The target is a helix-turn-helix transcriptional regulator from Megamonas.

Target sequence: MNNMKKIRESLQLTQVKVANDLKLSRQVYNFYENGKRNPDMQTLIKIADYYGVSIDYLLGRTNVIKPENIDEDDLLSKINTADSETKASVEQFLNYLLYEKERKNKEKNDNNAKKNTDNEIAI

Starting minibinder: SSKRRRKIRKEMKSLYEVGLKALKEAAEAGVDPEEIKKLEKILTNLFNGGDPNLFYIGFQYMQKKLKAAQ

This is the structural model for those sequences.
């Protein structure tokens, strides 16, 4: 299941608006969004670029939004004048989005306790 | 866990406040007030919705629109 509808609605865009911006008919865009028709590769790239997401995220193949398209350094440079606490907090959020934070230990014990409870074996 | 969700929410809030500041600065720079209102509504609704991926997508959309307006 693709993420096109979820992203479009989150941005408060109509199918008409998106279709017009992409130079597609509304009906064809609706078929892509609802999975009734697959776009060709060039159109798929245009849709992914329009929403600013990876093709994999657009198609629902991943929950990581776009590791190759996230310009983390550019975003962090734009907030570089914020206080160090804000900058660190934003950096931690970006790491979470890229799933890199699962290697961090700060949530490890809570997650392990929950998983152990869910996977507890009464042998 | 509720502790992990509260931490992620606080981290999201930091970026949300950065976004609101960017919108305020764009308004002061003369960007169309209706565009500012629309972008603020999008950003706020996605922050309140709590999905980190959709919130970040909304934040990037806002940055793209503000760049195009300037």
């Amino acid at each position: 299941m693709n993420n096109m509808k979820k992203i479009r609605e989150s941005l408060q865009l109509t199918q008409v608006k998106v279709a017009n911006d992409l130079k597609l008919s509304r009906q064809v865009y609706n078929f892509y969004e609802n999975g009734k028709r697959n776009p060709d590769m060039q159109t798929l790239i245009k849709i992914a670029d329009y929403y600013g997401v990876s093709i994999d995220y657009l198609l629902g193949r991943t929950n990581v939004i776009k590791p190759e398209n996230i310009d983390e350094d550019d975003l962090l440079s734009k907030i570089n004048t914020a206080d160090s606490e804000t900058k660190a907090s934003v950096e931690q959020f970006l790491n979470y989005l890229l799933y890199e934070k699962e290697r961090k230990n700060k949530e490890k014990n809570d997650n392990n306790a929950k998983k152990n409870t869910d996977n507890e074996i009464a042998i | 866990s509720s502790k992990r969700r509260r931490k992620i929410r606080k981290e999201m809030k930091s970026l949300y406040e950065v976004g609101l500041k960017a919108l305020k600065e764009a308004a002061e720079a003369g960007v169309d007030p209706e565009e500012i209102k629309k972008l603020e509504k999008i950003l706020t609704n996605l922050f309140n919705g709590g999905d980190p991926n959709l919130f970040y997508i909304g934040f990037q959309y806002m940055q793209k629109k503000l760049k195009a307006a300037q």

Every structure and every change in binding described here is a computed prediction, not a measurement.

## Trial 1

Q: Would Phe55Trp be a gain or a loss for binding to the target?

A: A large predicted loss. Phe55, on the binder's third helix, rests against the target's Phe93. With tryptophan there, the complex cannot be modelled with confidence, so its new contacts are unknown. Both side chains are aromatic, which suggests that the trouble lies in tryptophan's larger size or different shape. The starting design remains the parent sequence.

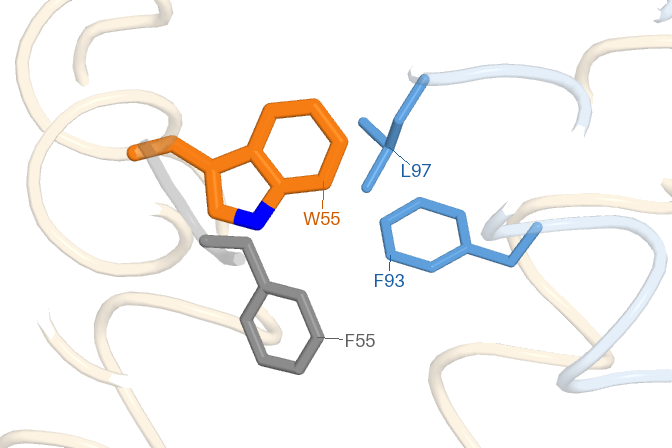
Phe55Trp overlaid on the parent's pose, with the old side chain in gray, the new one in orange, and the target's Phe93 and Leu97 in blue. Here and below, any dashes link polar atoms that lie close in one sampled model; a bond that most other predictions lack is treated as absent in the text.

## Trial 2

Q: Suppose someone swapped in Glu11Tyr/Ile42Ala. Would that be an upgrade for binding?

A: No, it is predicted to be more of a wash. On the binder's first helix, Tyr11 meets the same target residues as the glutamate: Ser89, Gln92 and Phe93. On the second, Ala42 still touches the target's Leu11 and Gln12 despite its small size. Both positions may be tolerant, or one change may offset the other. Neither is kept.

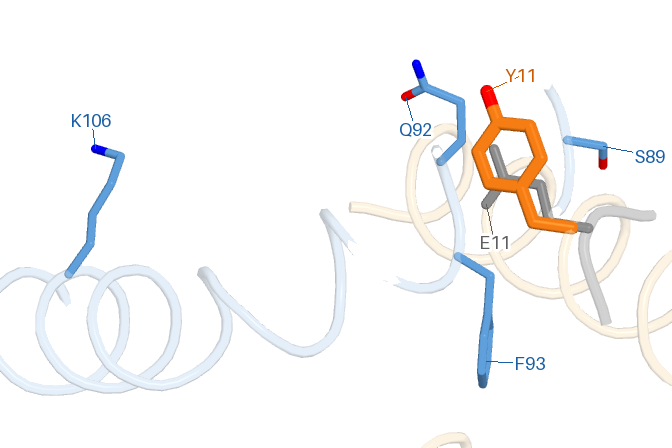
Glu11Tyr beside the target's Ser89, Gln92 and Phe93.

## Trial 3

Q: Does the Leu15Trp/Ile42Tyr variant outperform the parent sequence at binding?

A: No, it is predicted to underperform badly. The binder's Leu15, on the first helix, sits in a hydrophobic patch formed by the target's Leu75, Val90 and Phe93, while Ile42 lies against the target's Leu11 and Gln12. The variant has no reliable pose. Large rings could crowd either site, but the pair cannot show which is responsible. Both are discarded.

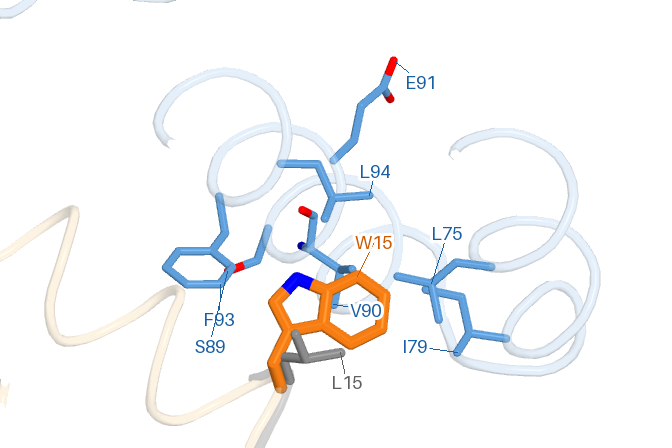
Leu15Trp overlaid on the parent's pose, near the target's Leu75, Val90 and Phe93.

## Trial 4

Q: Is the interaction with the target likely to be reinforced by Lys41Val?

A: No, the prediction leaves it about as it is. Lys41, on the binder's second helix, lies along the target's Gln12, a loop residue that the shorter valine only grazes. That contact apparently contributes little. The parent sequence keeps its lysine.

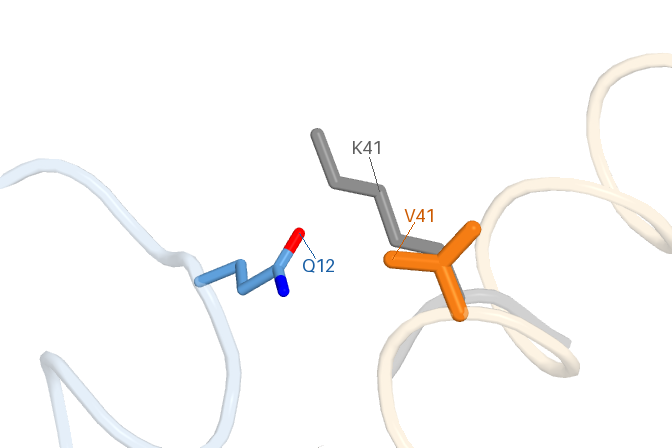
Lys41Val next to the target's Gln12.

## Trial 5

Q: Would Met12Ile be a gain or a loss for binding?

A: A predicted loss. Met12 reaches from the binder's first helix to the target's Phe93, whereas isoleucine makes no lasting contact. The binder shifts, and along the same helix Ile8 leaves the target's Tyr96, Glu11 leaves Gln92, and Ser14 loses its hydrogen bond to Ser89. A short, branched side chain probably cannot match methionine's flexible reach, and Met12 stays.

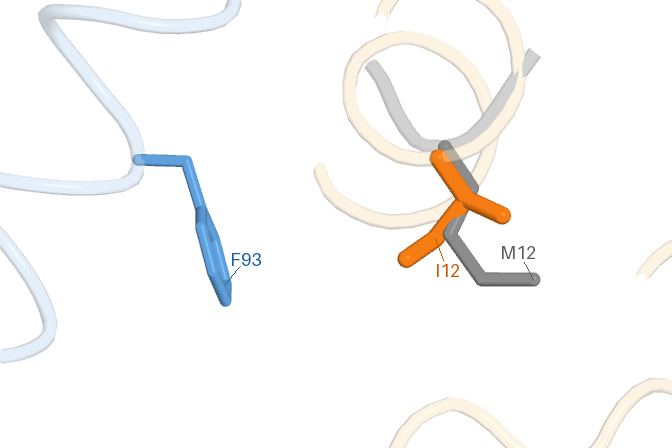
Met12Ile with the target's Phe93.

## Trial 6

Q: Suppose Leu54Tyr were swapped in. Would that be an upgrade?

A: No, the prediction is a wash. Leu54, on the binder's third helix, touches the target's Lys6, and tyrosine extends this to Ile7 and Ser10. There seems to be room for a ring, but the wider contact brings no clear benefit, so the change is not adopted.

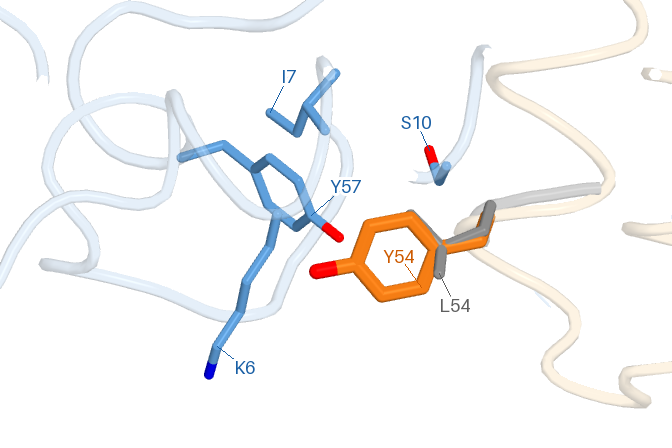
Leu54Tyr alongside the target's Lys6, Ile7 and Ser10.

## Trial 7

Q: Does the Lys3Gly/Met12Phe variant outperform the parent sequence?

A: No, it underperforms in the prediction. Binder position 3, at the start of the first helix, has no consistent target contact as either residue. Phe12 only brushes the target's Phe93, against which methionine sits well. A rigid ring may fit poorly here, though glycine could also weaken the helix. Neither change carries forward.

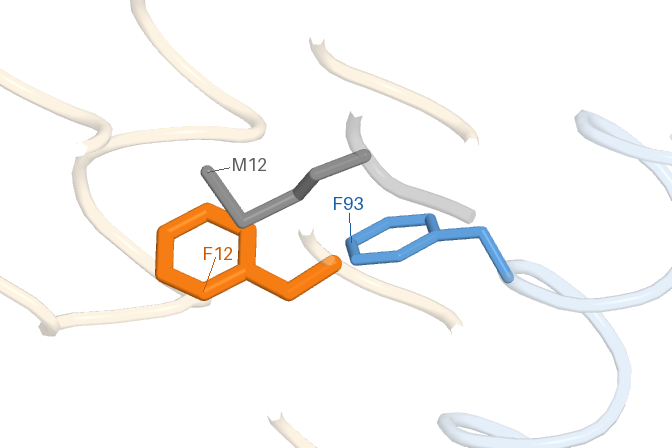
Met12Phe with the target's Phe93.

## Trial 8

Q: Is the interaction likely to be reinforced by Glu11Gln/Lys64Arg?

A: Yes, it is predicted to be reinforced. The binder's Gln11 gives up glutamate's contact with the target's Ser89, but stays against Gln92 and Phe93 and now hydrogen bonds to Gln92. Its amide can donate a hydrogen bond as well as accept one. On the third helix, Lys64 barely reaches the target's Asp49 and Tyr50, while the longer Arg64 hydrogen bonds to the Tyr50 backbone. The binder's Ile8 also picks up Phe93. Either change or both may account for the gain, and both enter the parent sequence.

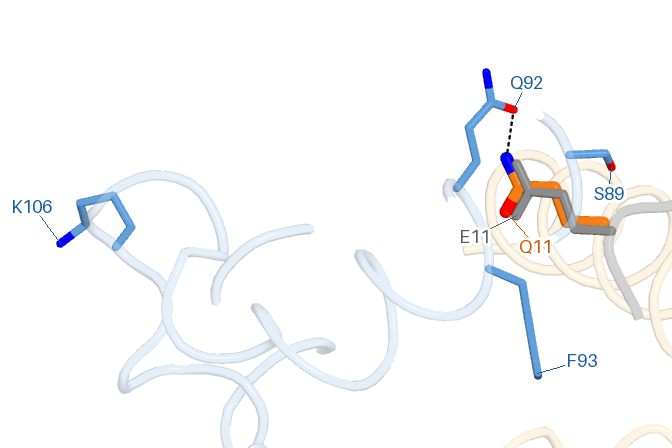
Glu11Gln beside the target's Ser89, Gln92 and Phe93.

## Trial 9

Q: Would Ser14Met/Ile42Val be a gain or a loss for binding?

A: A loss, as modelled. On the binder's first helix, Met14 lies against the target's Glu85, Thr86 and Ser89, but lacks serine's hydrogen bond to Ser89. Val42 keeps isoleucine's partners, the target's Leu11 and Gln12. Elsewhere, new hydrogen bonds involving the backbone appear, while the binder's Ile57 loses the target's Ile7 and Leu11. Trading serine's hydroxyl for a greasy chain on a polar surface is a plausible cause, though not an isolated one. Both changes are dropped.

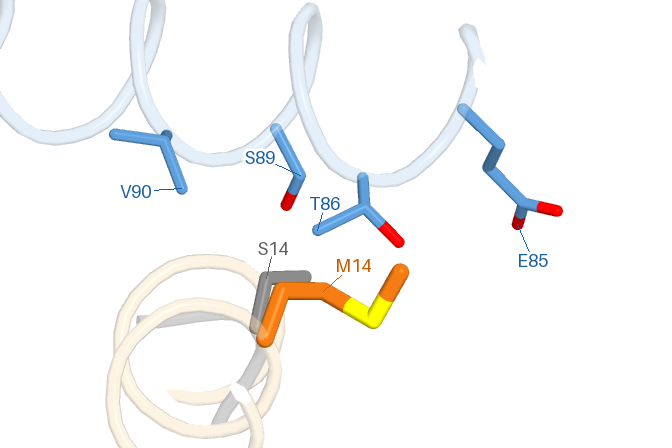
Ser14Met near the target's Glu85, Thr86 and Ser89.

## Trial 10

Q: Suppose someone swapped in Ile42Phe/Tyr56Asp. Would that be an upgrade?

A: No, a severe predicted downgrade. Tyr56, on the binder's third helix, nestles among the target's Ile65, Ile70, Phe93, Leu94 and Leu97. Aspartate would put a charge into this hydrophobic pocket and leave much of it empty. That is the likelier culprit, but Phe42 may also crowd the target's Leu11 and Gln12. No trustworthy pose emerges, and the parent sequence stands.

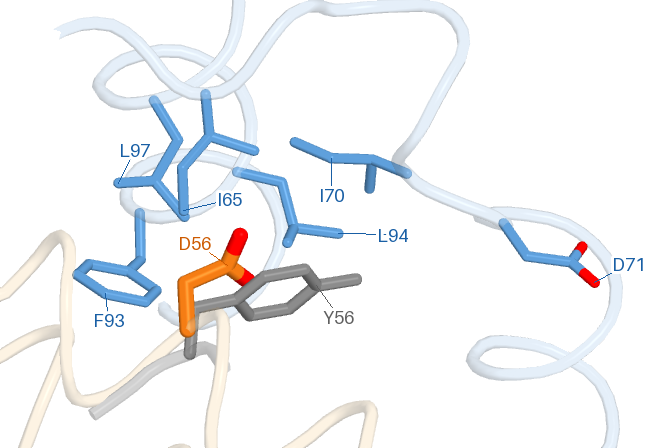
Tyr56Asp overlaid on the parent's pose, among the target's Ile65, Ile70, Phe93, Leu94 and Leu97.

## Trial 11

Q: Does the Leu15Tyr/Tyr56Ile variant outperform the parent sequence?

A: No, it is expected to underperform. The binder's Tyr15 adds the target's Leu75 and Leu94 to leucine's current partners, Val90 and Phe93. Ile56 holds on to Phe93 and Leu97 but loses Ile65, Ile70 and Leu94. The binder's Arg4 gains contact with the target's Tyr96 and a salt bridge to Glu100, yet this does not compensate. Isoleucine may underfill the pocket, or Tyr15 may fit awkwardly. Neither is retained.

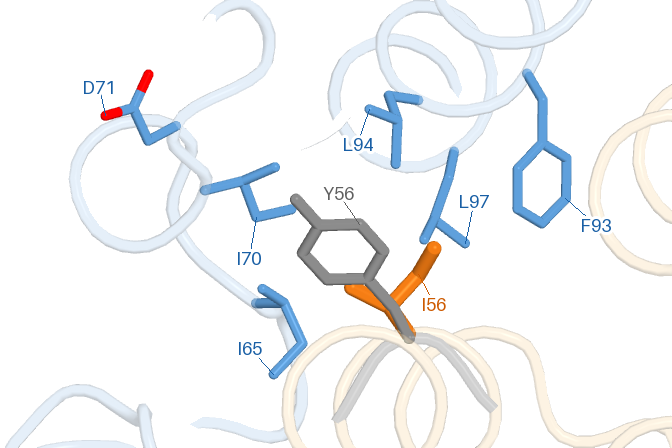
Tyr56Ile among the target's Ile65, Ile70, Phe93, Leu94 and Leu97.

## Trial 12

Q: Is the interaction likely to be reinforced by Lys21Met/Phe55Gln?

A: No, it is predicted to be badly undermined, with no dependable pose. Lys21, on the binder's first helix, only skims the target's Thr81, so suspicion falls mainly on replacing Phe55 with a polar amide next to the target's Phe93. Together with the tryptophan result, this suggests that position 55 needs a nonpolar side chain of about phenylalanine's size. The pair is set aside.

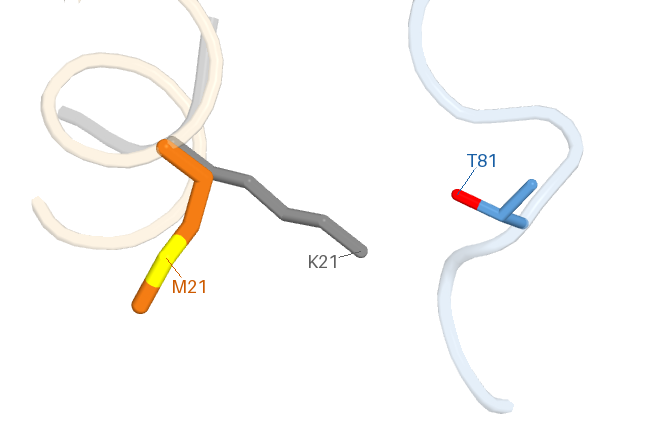
Lys21Met overlaid on the parent's pose, near the target's Thr81.

## Trial 13

Q: Would Ser14Lys be a gain or a loss for binding?

A: A predicted loss. The binder's Lys14 still touches the target's Ser89, but the hydrogen bond is gone. Methionine loses the same bond, and here no second change clouds the result. A short hydroxyl side chain seems to suit this spot better than a long one, charged or not. Ser14 stays.

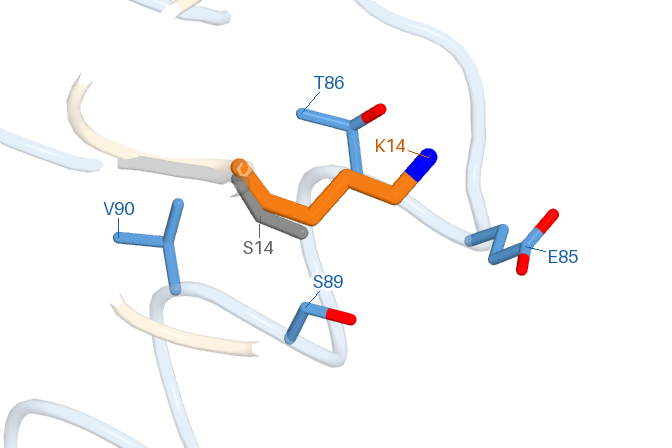
Ser14Lys near the target's Glu85, Thr86 and Ser89.

## Trial 14

Q: Suppose Leu15Gln/Lys41Gly were swapped in. Would that be an upgrade?

A: No, a large downgrade in the prediction. The binder's Gln15 fails to hold leucine's contacts with the target's Val90 and Phe93, and Gly41 hardly meets Gln12. The binder moves, pulling its Ile8 off the target's Phe93 and Tyr96 and breaking the hydrogen bond from its Gln11 to Gln92. Since valine loosens the Gln12 contact harmlessly, a polar group at position 15 is the stronger suspect, although glycine may destabilize the second helix. Both are rejected.

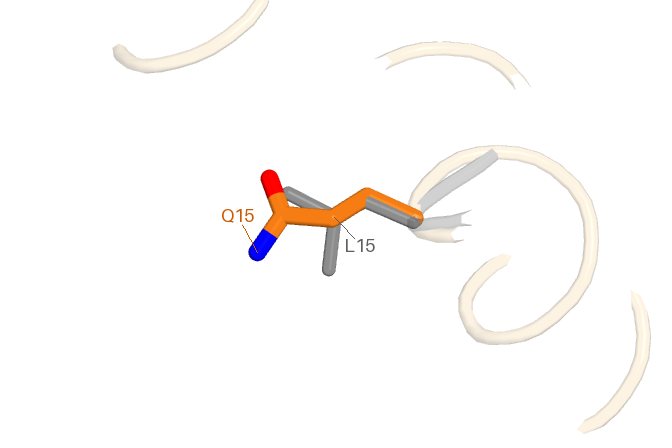
Leu15Gln with the parent binder overlaid on the new pose, where no target residue is near enough to draw.

## Trial 15

Q: Does the Gln63Leu variant outperform the parent sequence?

A: Yes, it is predicted to outperform it. Gln63, on the binder's third helix, scarcely touches the target's Asp74, Leu75 and Lys78, whereas leucine settles against them. It probably benefits from covering Leu75 and the nonpolar stem of Lys78. The binder's Val18 and Ala22 also come to rest on Lys78, and its Lys67 forms a salt bridge with the target's Asp71, though Tyr56 loses Phe93. Leu63 joins the parent sequence.

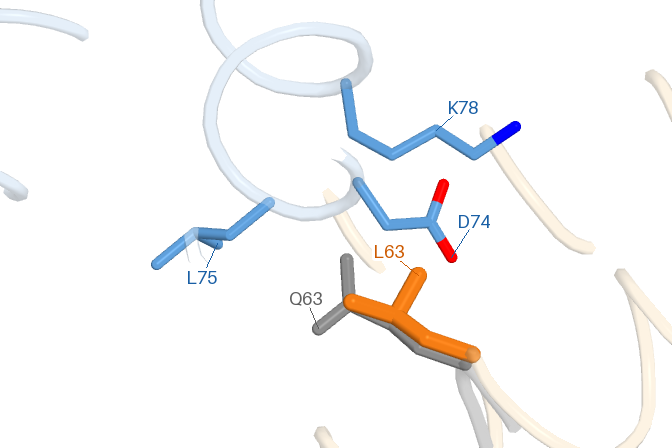
Gln63Leu against the target's Asp74, Leu75 and Lys78.

## Trial 16

Q: Is the interaction likely to be reinforced by Lys41Tyr?

A: No, it is predicted to be undermined. The binder's Tyr41 lies against the target's Gln12 just as lysine does, so the contacts do not explain the decline. Valine's neutral result argues against a need for the positive charge. Lys41 remains.

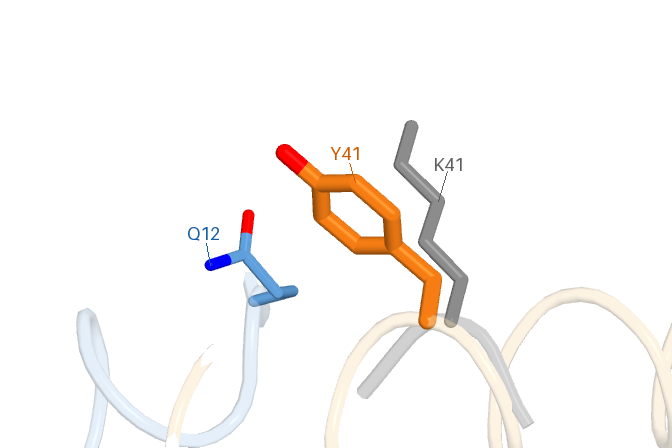
Lys41Tyr next to the target's Gln12.

## Trial 17

Q: Would Leu15Met be a gain or a loss for binding?

A: Neither one, by prediction. The binder's Met15 keeps the target's Val90 and Phe93 and adds Leu94, while Tyr56 slips away from the target's Ile70. A flexible hydrophobic chain of similar size appears to serve as well as leucine. The parent sequence is unchanged.

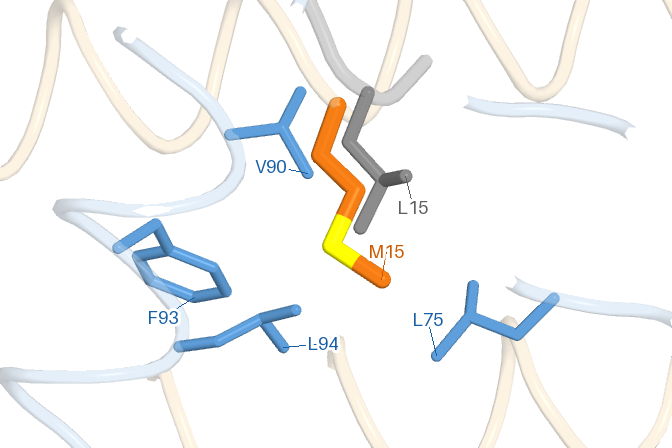
Leu15Met among the target's Leu75, Val90, Phe93 and Leu94.

## Trial 18

Q: Suppose someone swapped in Arg4Lys. Would that be an upgrade?

A: No, it is modelled as more of a wash. In the current parent sequence, Arg4 on the first helix forms a salt bridge with the target's Glu100. Lysine rests against the target's Tyr96 instead. Either the two contacts are of similar value or neither matters much, and Arg4 is kept.

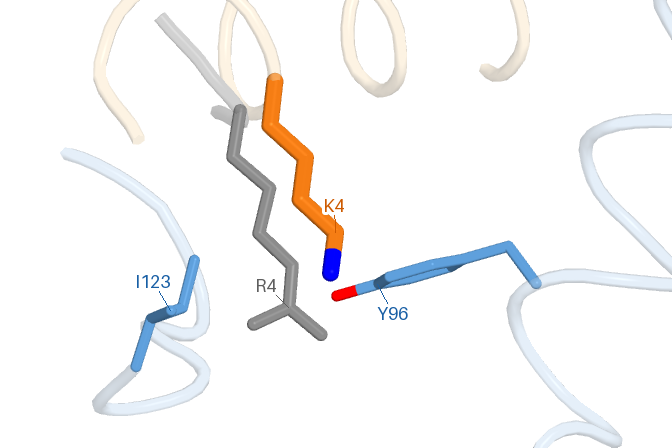
Arg4Lys with the parent binder overlaid on the new pose, showing the target's Tyr96 and Ile123.

## What this target wants

The best design carries Glu11Gln/Gln63Leu/Lys64Arg. It has a confidently modelled interface and is predicted to bind far better than the starting design.

Final sequence: SSKRRRKIRKQMKSLYEVGLKALKEAAEAGVDPEEIKKLEKILTNLFNGGDPNLFYIGFQYMLRKLKAAQ

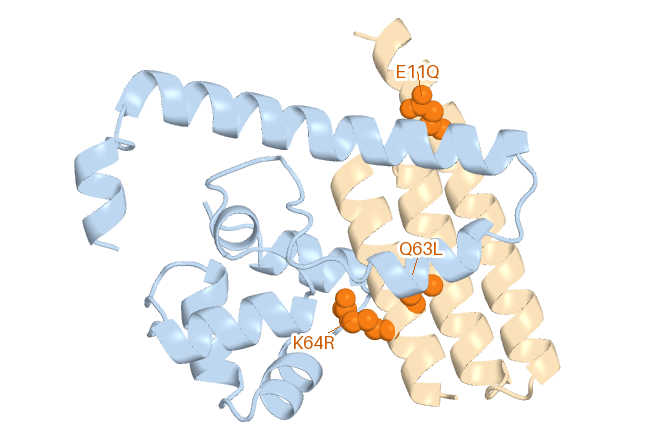
The final complex, with the target in pale blue, the binder in pale orange, and the side chains that differ from the start as orange spheres.

The predictions favor a closely fitted hydrophobic core on and around the target's Phe93. On the binder, that means flexible methionine at 12, leucine or methionine at 15, phenylalanine at 55, and tyrosine at 56 to fill the pocket lined by the target's Ile65, Ile70, Leu94 and Leu97. The evidence for position 56 comes only from paired changes.

Around this core, they favor leucine at binder position 63 against the target's Leu75 and Lys78, and serine at 14 to hydrogen bond with Ser89. The binder's Gln11 and Arg64 are favored as a pair, bonding to the target's Gln92 and the Tyr50 backbone. There is some latitude for lysine at binder position 4, valine at 41 and tyrosine at 54.

The predictions weigh against tryptophan at 55, isoleucine at 12, long side chains at 14 and tyrosine at 41. Less certainly, because they appear only in pairs, they also disfavor polar or charged replacements at 15, 55 and 56, and large rings at 12, 15 and 42. Touching more of the target is not enough in itself: the predicted gains come with side chains whose size and polarity match the surface they meet.